Biochemist: The target is a phosphoesterase from Sulfolobales.

Its sequence is: MKLLVMGNIRFPEPHVESTLSSIIKKEEPETIVLDGDTTQCYWDYECPRVIDVLYVIRSLAPWAQIVYIQGDMDPHAIKCIMAEPRYREEIIATTTYIAEISSTKYFILHGHQGDIDQLRRSISAGPWDWLVVAQHKRLEIDKLARVIYIGGVTKEFPPEARGYLVITDSTHYIRQIRS

The starting minibinder is: GAKELLEEAKEGLKELKAEDEEDEVVQQIEKEYNKYLNQYKTGTAPSEEILEIKLFWLIIAIEARIYILRKYKANR

Predicted starting complex, target first:
């Protein structure tokens, strides 16, 4: 099992398809988790942006399960996906997602809902091992806090914060986007 | 069933190749189609249910790539 977790794609950013293609080709994931701010979709009339980015990702990864986690730049994304007949039953559209891989539990959300301490307290009563967030311009695994900052795909992030998370049966790691 | 989904995917792939047979993503989609066709013909799919899910995703990928390629041409 391999999960690819990407945040802050911020479609329709120019040239984003080539960046996504490179990542998907390299990692060949079974599941792609889009961890917020995938799309700039503040209004209902911007729903085509959500559909377009999903079309891009589906065409690049026809074999993969897609999970779309709504962020603060795309507050209508779940509504958009649920209104599309082709996607509402094949795309998991949510505000939070729990991934369990070989008994390790990852609580994945964008992170705009509160600061890290608030998020940790609200979910630390549950059986999670790691909190995974994309809100911050950080690409880092904080082992003491059990927080993974996945950074972003967008070129608007500084180079050291441009990256993504990969989760496998045996480990998890972050990778920096160099182009 | 899987046979009907394979037929739908085959027809969609014809349309997709007509849009741009040289497109790298189109070629990858065709490779996925051939993999699933072989699994069906040889009875080597993980399960009938899994093969049907993969074929459904493939059909959506075909439709999605046609849409993207046409939109790209319209934006030139």
């Amino acid at each position: 099992m391999k999960l690819l977790v990407m945040g802050n794609i911020r479609f329709p950013e120019p040239h984003v398809e080539s960046t996504l293609s490179s990542i998907i080709k390299k990692e060949e994931p079974e599941t792609i988790v889009l961890d917020g701010d995938t799309t700039q979709c503040y209004w209902d009339y911007e729903c085509p942006r959500v559909i377009d980015v999903l079309y891009v990702i589906r065409s690049l990864a026809p074999w993969a399960q897609i999970v779309y986690i709504q962020g603060d730049m795309d507050p209508h994304a779940i509504k958009c996906i649920m209104a599309e007949p082709r996607y509402r039953e094949e795309i998991i559209a949510t505000t939070t997602y729990i991934a369990e891989i070989s008994s390790t539990k990852y609580f994945i959300l964008h992170g705009h809902q509160g600061d890290i301490d608030q998020l940790r307290r609200s979910i630390s009563a549950g059986p999670w091992d790691w909190l995974v967030v994309a809100q911050h311009k950080r690409l880092e695994i904080d082992k003491l806090a059990r927080v993974i900052y996945i950074g972003g795909v967008t070129k608007e992030f500084p180079p050291e914060a441009r990256g993504y998370l990969v989760i496998t049966d045996s480990t998890h790691y972050i990778r920096q986007i160099r182009s | 069933g899987a046979k009907e989904l394979l037929e739908e995917a085959k027809e969609g792939l014809k349309e997709l190749k007509a849009e741009d047979e040289e497109d790298e993503v189109v070629q990858q989609i065709e490779k996925e189609y051939n993999k699933y066709l072989n699994q069906y013909k040889t009875g080597t799919a993980p399960s009938e249910e899994i093969l049907e899910i993969k074929l459904f995703w493939l059909i959506i990928a075909i439709e999605a790539r046609i849409y993207i390629l046409r939109k790209y041409k319209a934006n030139r």

Structural biologist: All the structures and outcomes here come from comparing computed predictions, not from measurements.

Biochemist: What does V25→A, in the binder's second helix, do?

Structural biologist: Predicted affinity is much higher, so this variant becomes the template for further mutations. Valine rests against target S59, whereas alanine only grazes S59 and L60. Binder Q28 now meets target W63, binder I29 meets target P62, and binder R65 gains a hydrogen bond to target S59. The smaller side chain probably lets its neighbours settle closer.

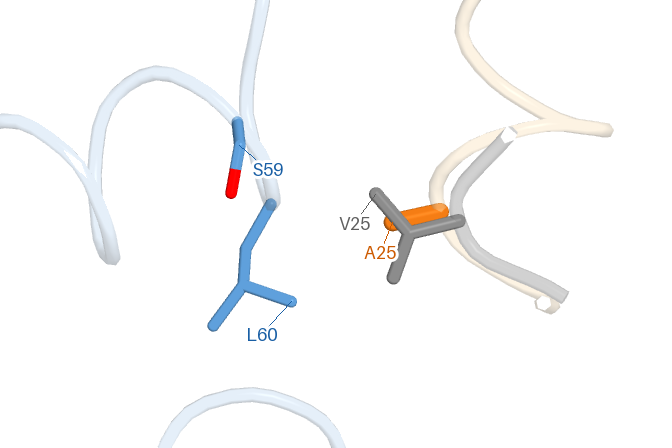
Binder V25→A, with the old side chain in gray, the new one in orange, and target S59 and L60 in blue. Here and below, any dashes link polar atoms that lie close in one sampled model; only those that persist from model to model count as bonds in the text.

Biochemist: And E24→F in helix 2, together with K54→A in helix 3?

Structural biologist: By the model, that variant is far less likely to bind, and the template stays. Binder E24 forms a salt bridge with target K25, and binder K54 hydrogen-bonds to the backbone of target W63. Neither replacement side chain can make such bonds, and the variant has no reliable placement. I can't apportion the loss between them.

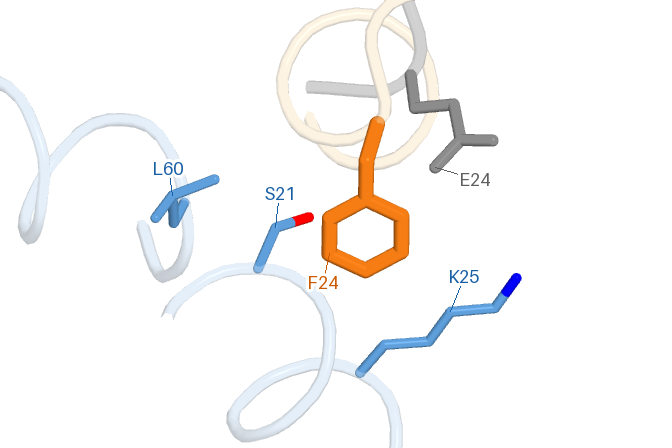
Binder E24→F beside target S21, K25 and L60.

Biochemist: How about K54→Y with I68→V, both in helix 3?

Structural biologist: Predicted affinity is much lower, so neither is kept. Valine still touches target Y55 and V56, as isoleucine does, but tyrosine gives up the bond to target W63 and finds no stable partner. Binder E24 and I29 also lose their contacts, while binder Y72 picks up target F11 and D52. That suggests a shift of the binder, which either mutation could cause.

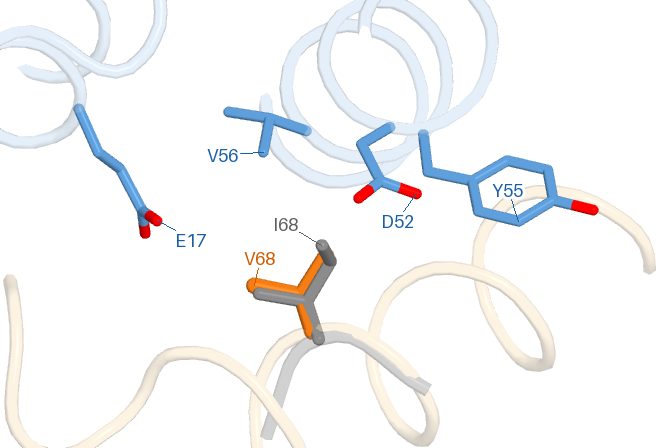
Binder I68→V with target E17, D52, Y55 and V56.

Biochemist: What happens with I29→L and E32→I in helix 2?

Structural biologist: The model makes binding far less likely, and both are dropped. Leucine keeps the contact with target P62, and the new isoleucine touches P62 as well as W63. Despite new contacts with target D52, binder Q28 and K54 let go of target W63, and binder F56 leaves target E90. The altered shapes may disturb the fit around the target's loop.

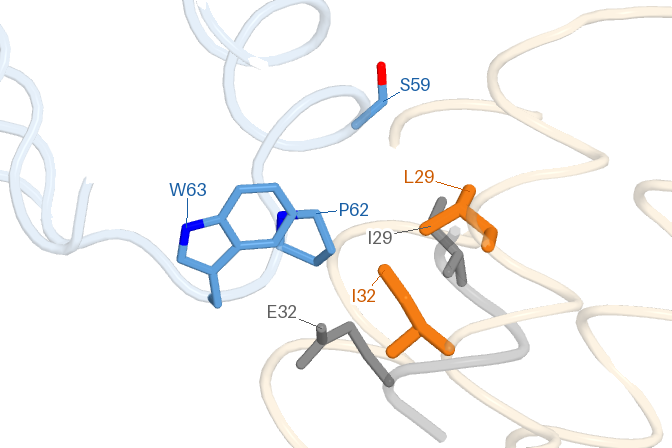
Binder I29→L and E32→I near target S59, P62 and W63.

Biochemist: What about R65→Q, in helix 3?

Structural biologist: Expected affinity falls sharply, so arginine stays. It makes a salt bridge with target E17 and both lies against and hydrogen-bonds to target S59. Glutamine is shorter and neutral, and the model finds no convincing complex with it. Reach, charge or both seem to matter.

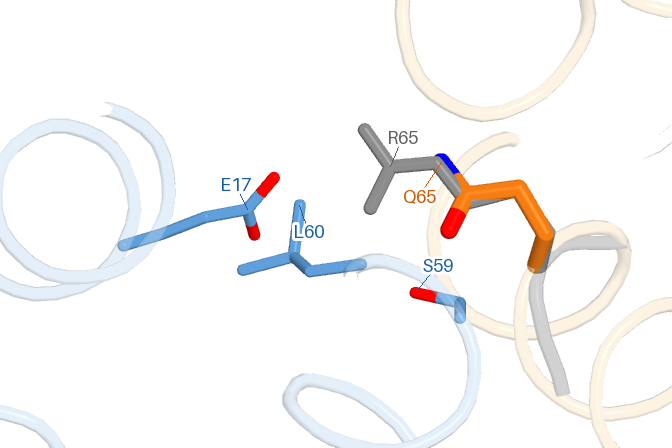
Binder R65→Q overlaid on the template's pose, with target E17, S59 and L60.

Biochemist: And next door, A64→R?

Structural biologist: That variant is much less likely to bind, by the model, and is set aside. The binder's alanine sits against target Y55, while with arginine the binding arrangement is uncertain. A long side chain probably lacks room there, and target R58 nearby could repel its charge.

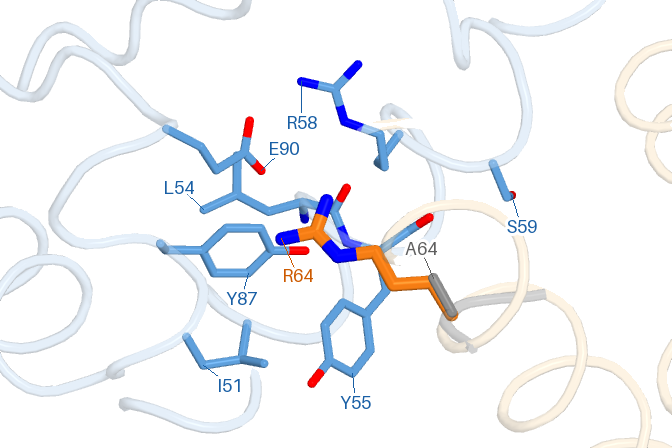
Binder A64→R overlaid on the template's pose, among target residues including Y55, R58, Y87 and E90.

Biochemist: Back in helix 2, how does Q28→R fare?

Structural biologist: Predicted affinity is higher, and R28 joins A25 in the template. Glutamine leans on target W63, whereas arginine hydrogen-bonds to target S21 and to the backbone of S21 and L60. Its length and multiple donor groups plausibly let it span acceptors that glutamine cannot.

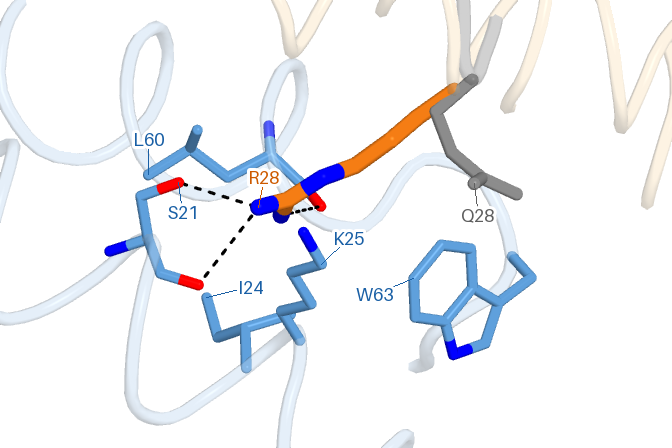
Binder Q28→R with target S21, I24, K25, L60 and W63.

Biochemist: What does I68→Q do in helix 3?

Structural biologist: It lowers predicted affinity greatly, so the template is unchanged. Isoleucine covers target Y55 and V56, but glutamine ends up against target W43, with the binder positioned differently. I infer that a polar amide suits the original hydrophobic patch poorly.

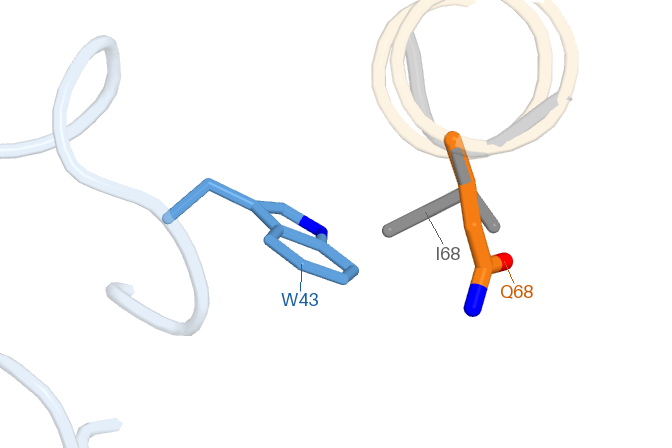
Binder I68→Q near target W43, with the template overlaid on the variant's pose.

Biochemist: And R28→Y in helix 2?

Structural biologist: Binding becomes far less likely in the model, and R28 is retained. No dependable complex emerges with tyrosine. Its rigid ring and lone hydroxyl probably cannot reproduce arginine's hydrogen bonds to target S21 and L60.

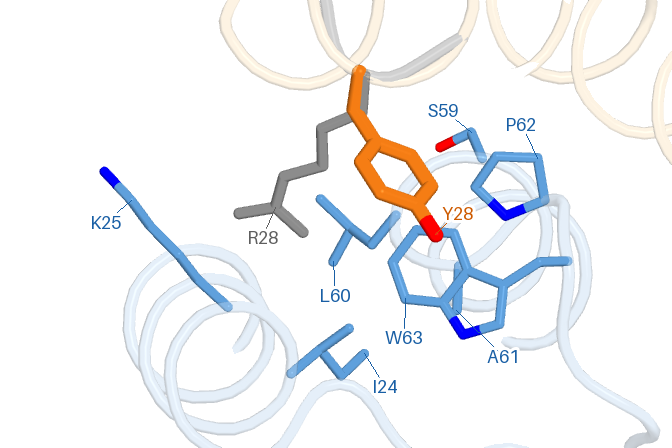
Binder R28→Y overlaid on the template's pose, near target residues including K25, L60 and W63.

Biochemist: How does R65→M in helix 3 compare with the template?

Structural biologist: Its predicted affinity is far lower, and it isn't adopted. Methionine is long and flexible, but cannot replace the salt bridge to target E17 or donate a hydrogen bond to target S59, and the binder's position is unresolved. Taken with the glutamine variant, this points to a need for arginine's charged tip.

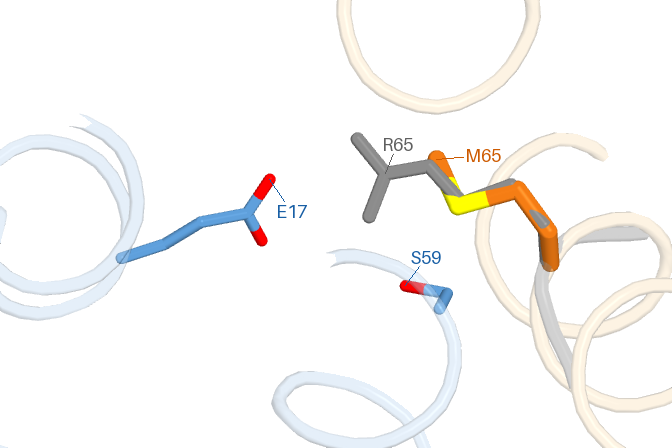
Binder R65→M overlaid on the template's pose, with target E17 and S59.

Biochemist: What about W57→V, also in helix 3?

Structural biologist: Predicted affinity is about the same, and the template keeps tryptophan. Its ring spreads over target R58, W63, A64, Q65 and E90, while valine reaches only R58. Binder K54 also loses its bond to the target W63 backbone. The contacts don't explain why losing so much costs so little.

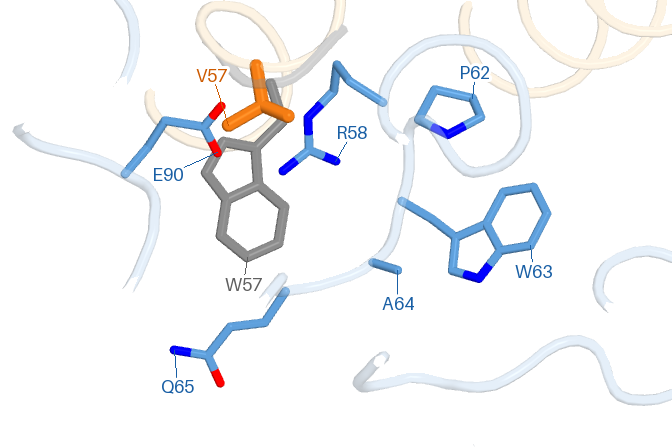
Binder W57→V with target R58, P62, W63, A64, Q65 and E90.

Biochemist: What comes of pairing E24→I with I29→Y in helix 2?

Structural biologist: The pair is much less likely to bind, according to the model, and is discarded. In the template, binder E24 pairs with target K25 and binder I29 touches target P62, but the variant cannot be placed with confidence. The lost charge, crowding by the tyrosine ring, or both could be responsible.

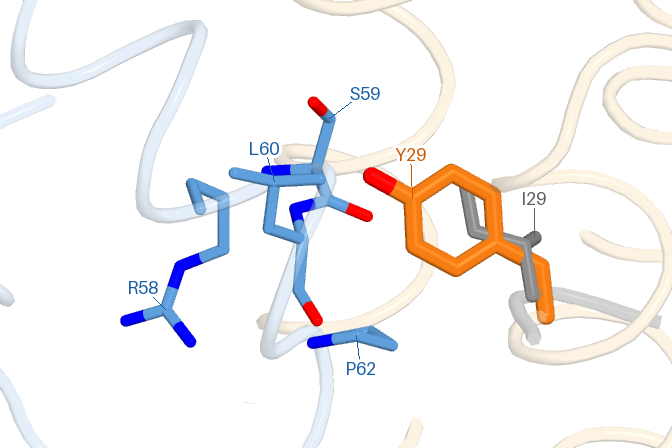
Binder I29→Y overlaid on the template's pose, with target R58, S59, L60 and P62.

Biochemist: And W57→L with R65→T in helix 3?

Structural biologist: Computed affinity is much lower, so neither carries forward. Tryptophan's broad face and arginine's bridge to target E17 are both removed, and no trustworthy complex results. I suspect the threonine, since other replacements of binder R65 are costly and valine is tolerated at 57, but this variant doesn't separate them.

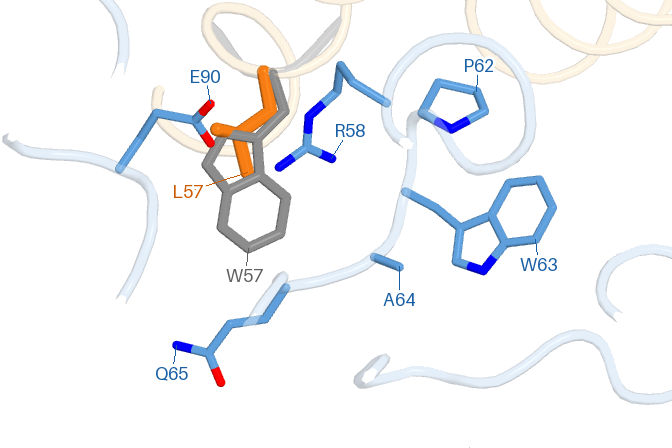
Binder W57→L overlaid on the template's pose, near target residues including R58, W63 and E90.

Biochemist: What is the effect of I60→S in the same helix?

Structural biologist: This variant is more likely to bind, by the model, and becomes the template. Isoleucine lies against target R86 and E90, whereas serine touches target R58 and hydrogen-bonds to E90. A small polar group seems to suit these charged surroundings better, even though binder Y67 no longer nestles against target D52.

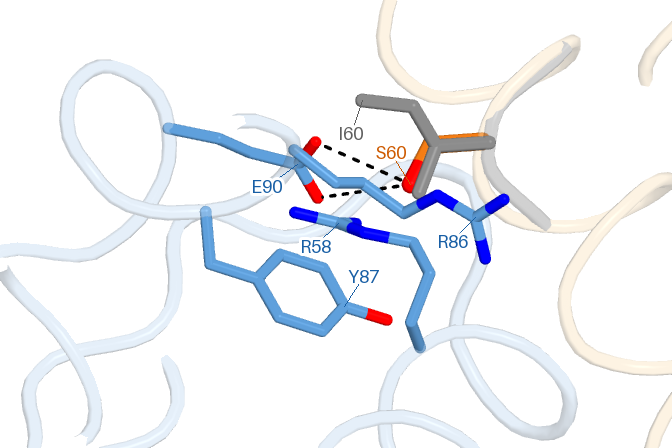
Binder I60→S with target R58, R86, Y87 and E90.

Biochemist: One turn along, what about A64→E?

Structural biologist: Predicted affinity drops a long way, so alanine remains. Glutamate keeps the contact with target Y55, adds salt bridges to target R58 and R86, and hydrogen-bonds to target Y87. However, binder K54 and W57 lose their hold on target W63, and binder D23 comes close to the like charge of target E17. As with arginine here, extra bulk may displace the binder, outweighing the new bonds.

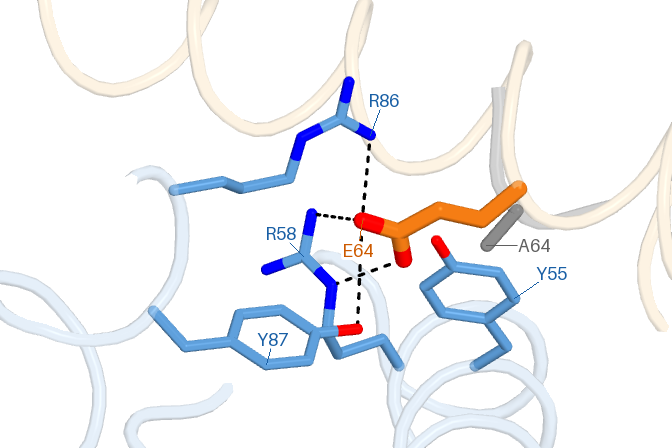
Binder A64→E with target Y55, R58, R86 and Y87.

Biochemist: And E32→Q in helix 2 with Y72→R in helix 3?

Structural biologist: Together they raise predicted affinity, and both enter the template. Glutamine touches target P62 and W63 just as glutamate does. Arginine turns tyrosine's hydrogen bond with target E17 into a salt bridge, while binder Y67 loses a hydrogen bond to target D52. The new charge pair is a plausible cause, but neither mutation is seen alone.

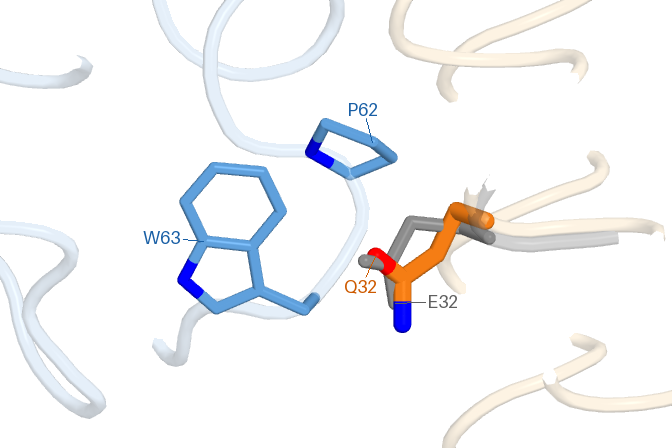
Binder E32→Q beside target P62 and W63.

Biochemist: Which design comes out best overall?

Structural biologist: The one combining V25→A, Q28→R, E32→Q, I60→S and Y72→R. Its predicted affinity is far higher than the starting design's, and its interface is modelled with confidence.

Its sequence is: GAKELLEEAKEGLKELKAEDEEDEAVQRIEKQYNKYLNQYKTGTAPSEEILEIKLFWLISAIEARIYILRKRKANR

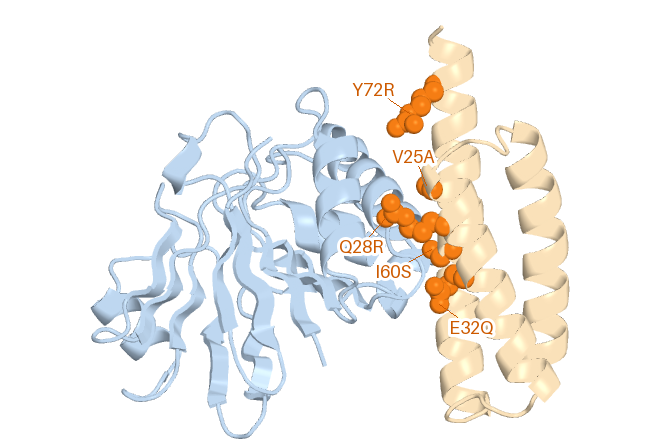
The whole final complex, with the target in pale blue, the binder in pale orange and side chains that differ from the start as orange spheres.

Biochemist: So what does this target want from a binder?

Structural biologist: On binder helix 3, the predictions favor arginine at 65 for target E17 and S59, a tiny side chain at 64 against target Y55, and a hydrophobic one at 68 over target Y55 and V56. They also favor a small polar residue at 60, facing target E90. Binder E63 and K71 form salt bridges with target R86 and D52, respectively, though no variant tests them.

On helix 2, they favor a small residue at 25 and arginine at 28 to reach target S21 and L60, with binder I29 kept against target P62. Binder Q32 and R72 are supported only as a pair.

By the model, the things to avoid are bulk at binder position 64, neutral replacements at 65, glutamine at 68 and tyrosine at 28. Changes to binder E24, I29 and K54 fare badly too, but appear only in double mutants. Contacts alone are a poor guide: binder W57 can shrink to valine with little predicted effect, while glutamate at 64 adds bonds and still lowers predicted affinity sharply.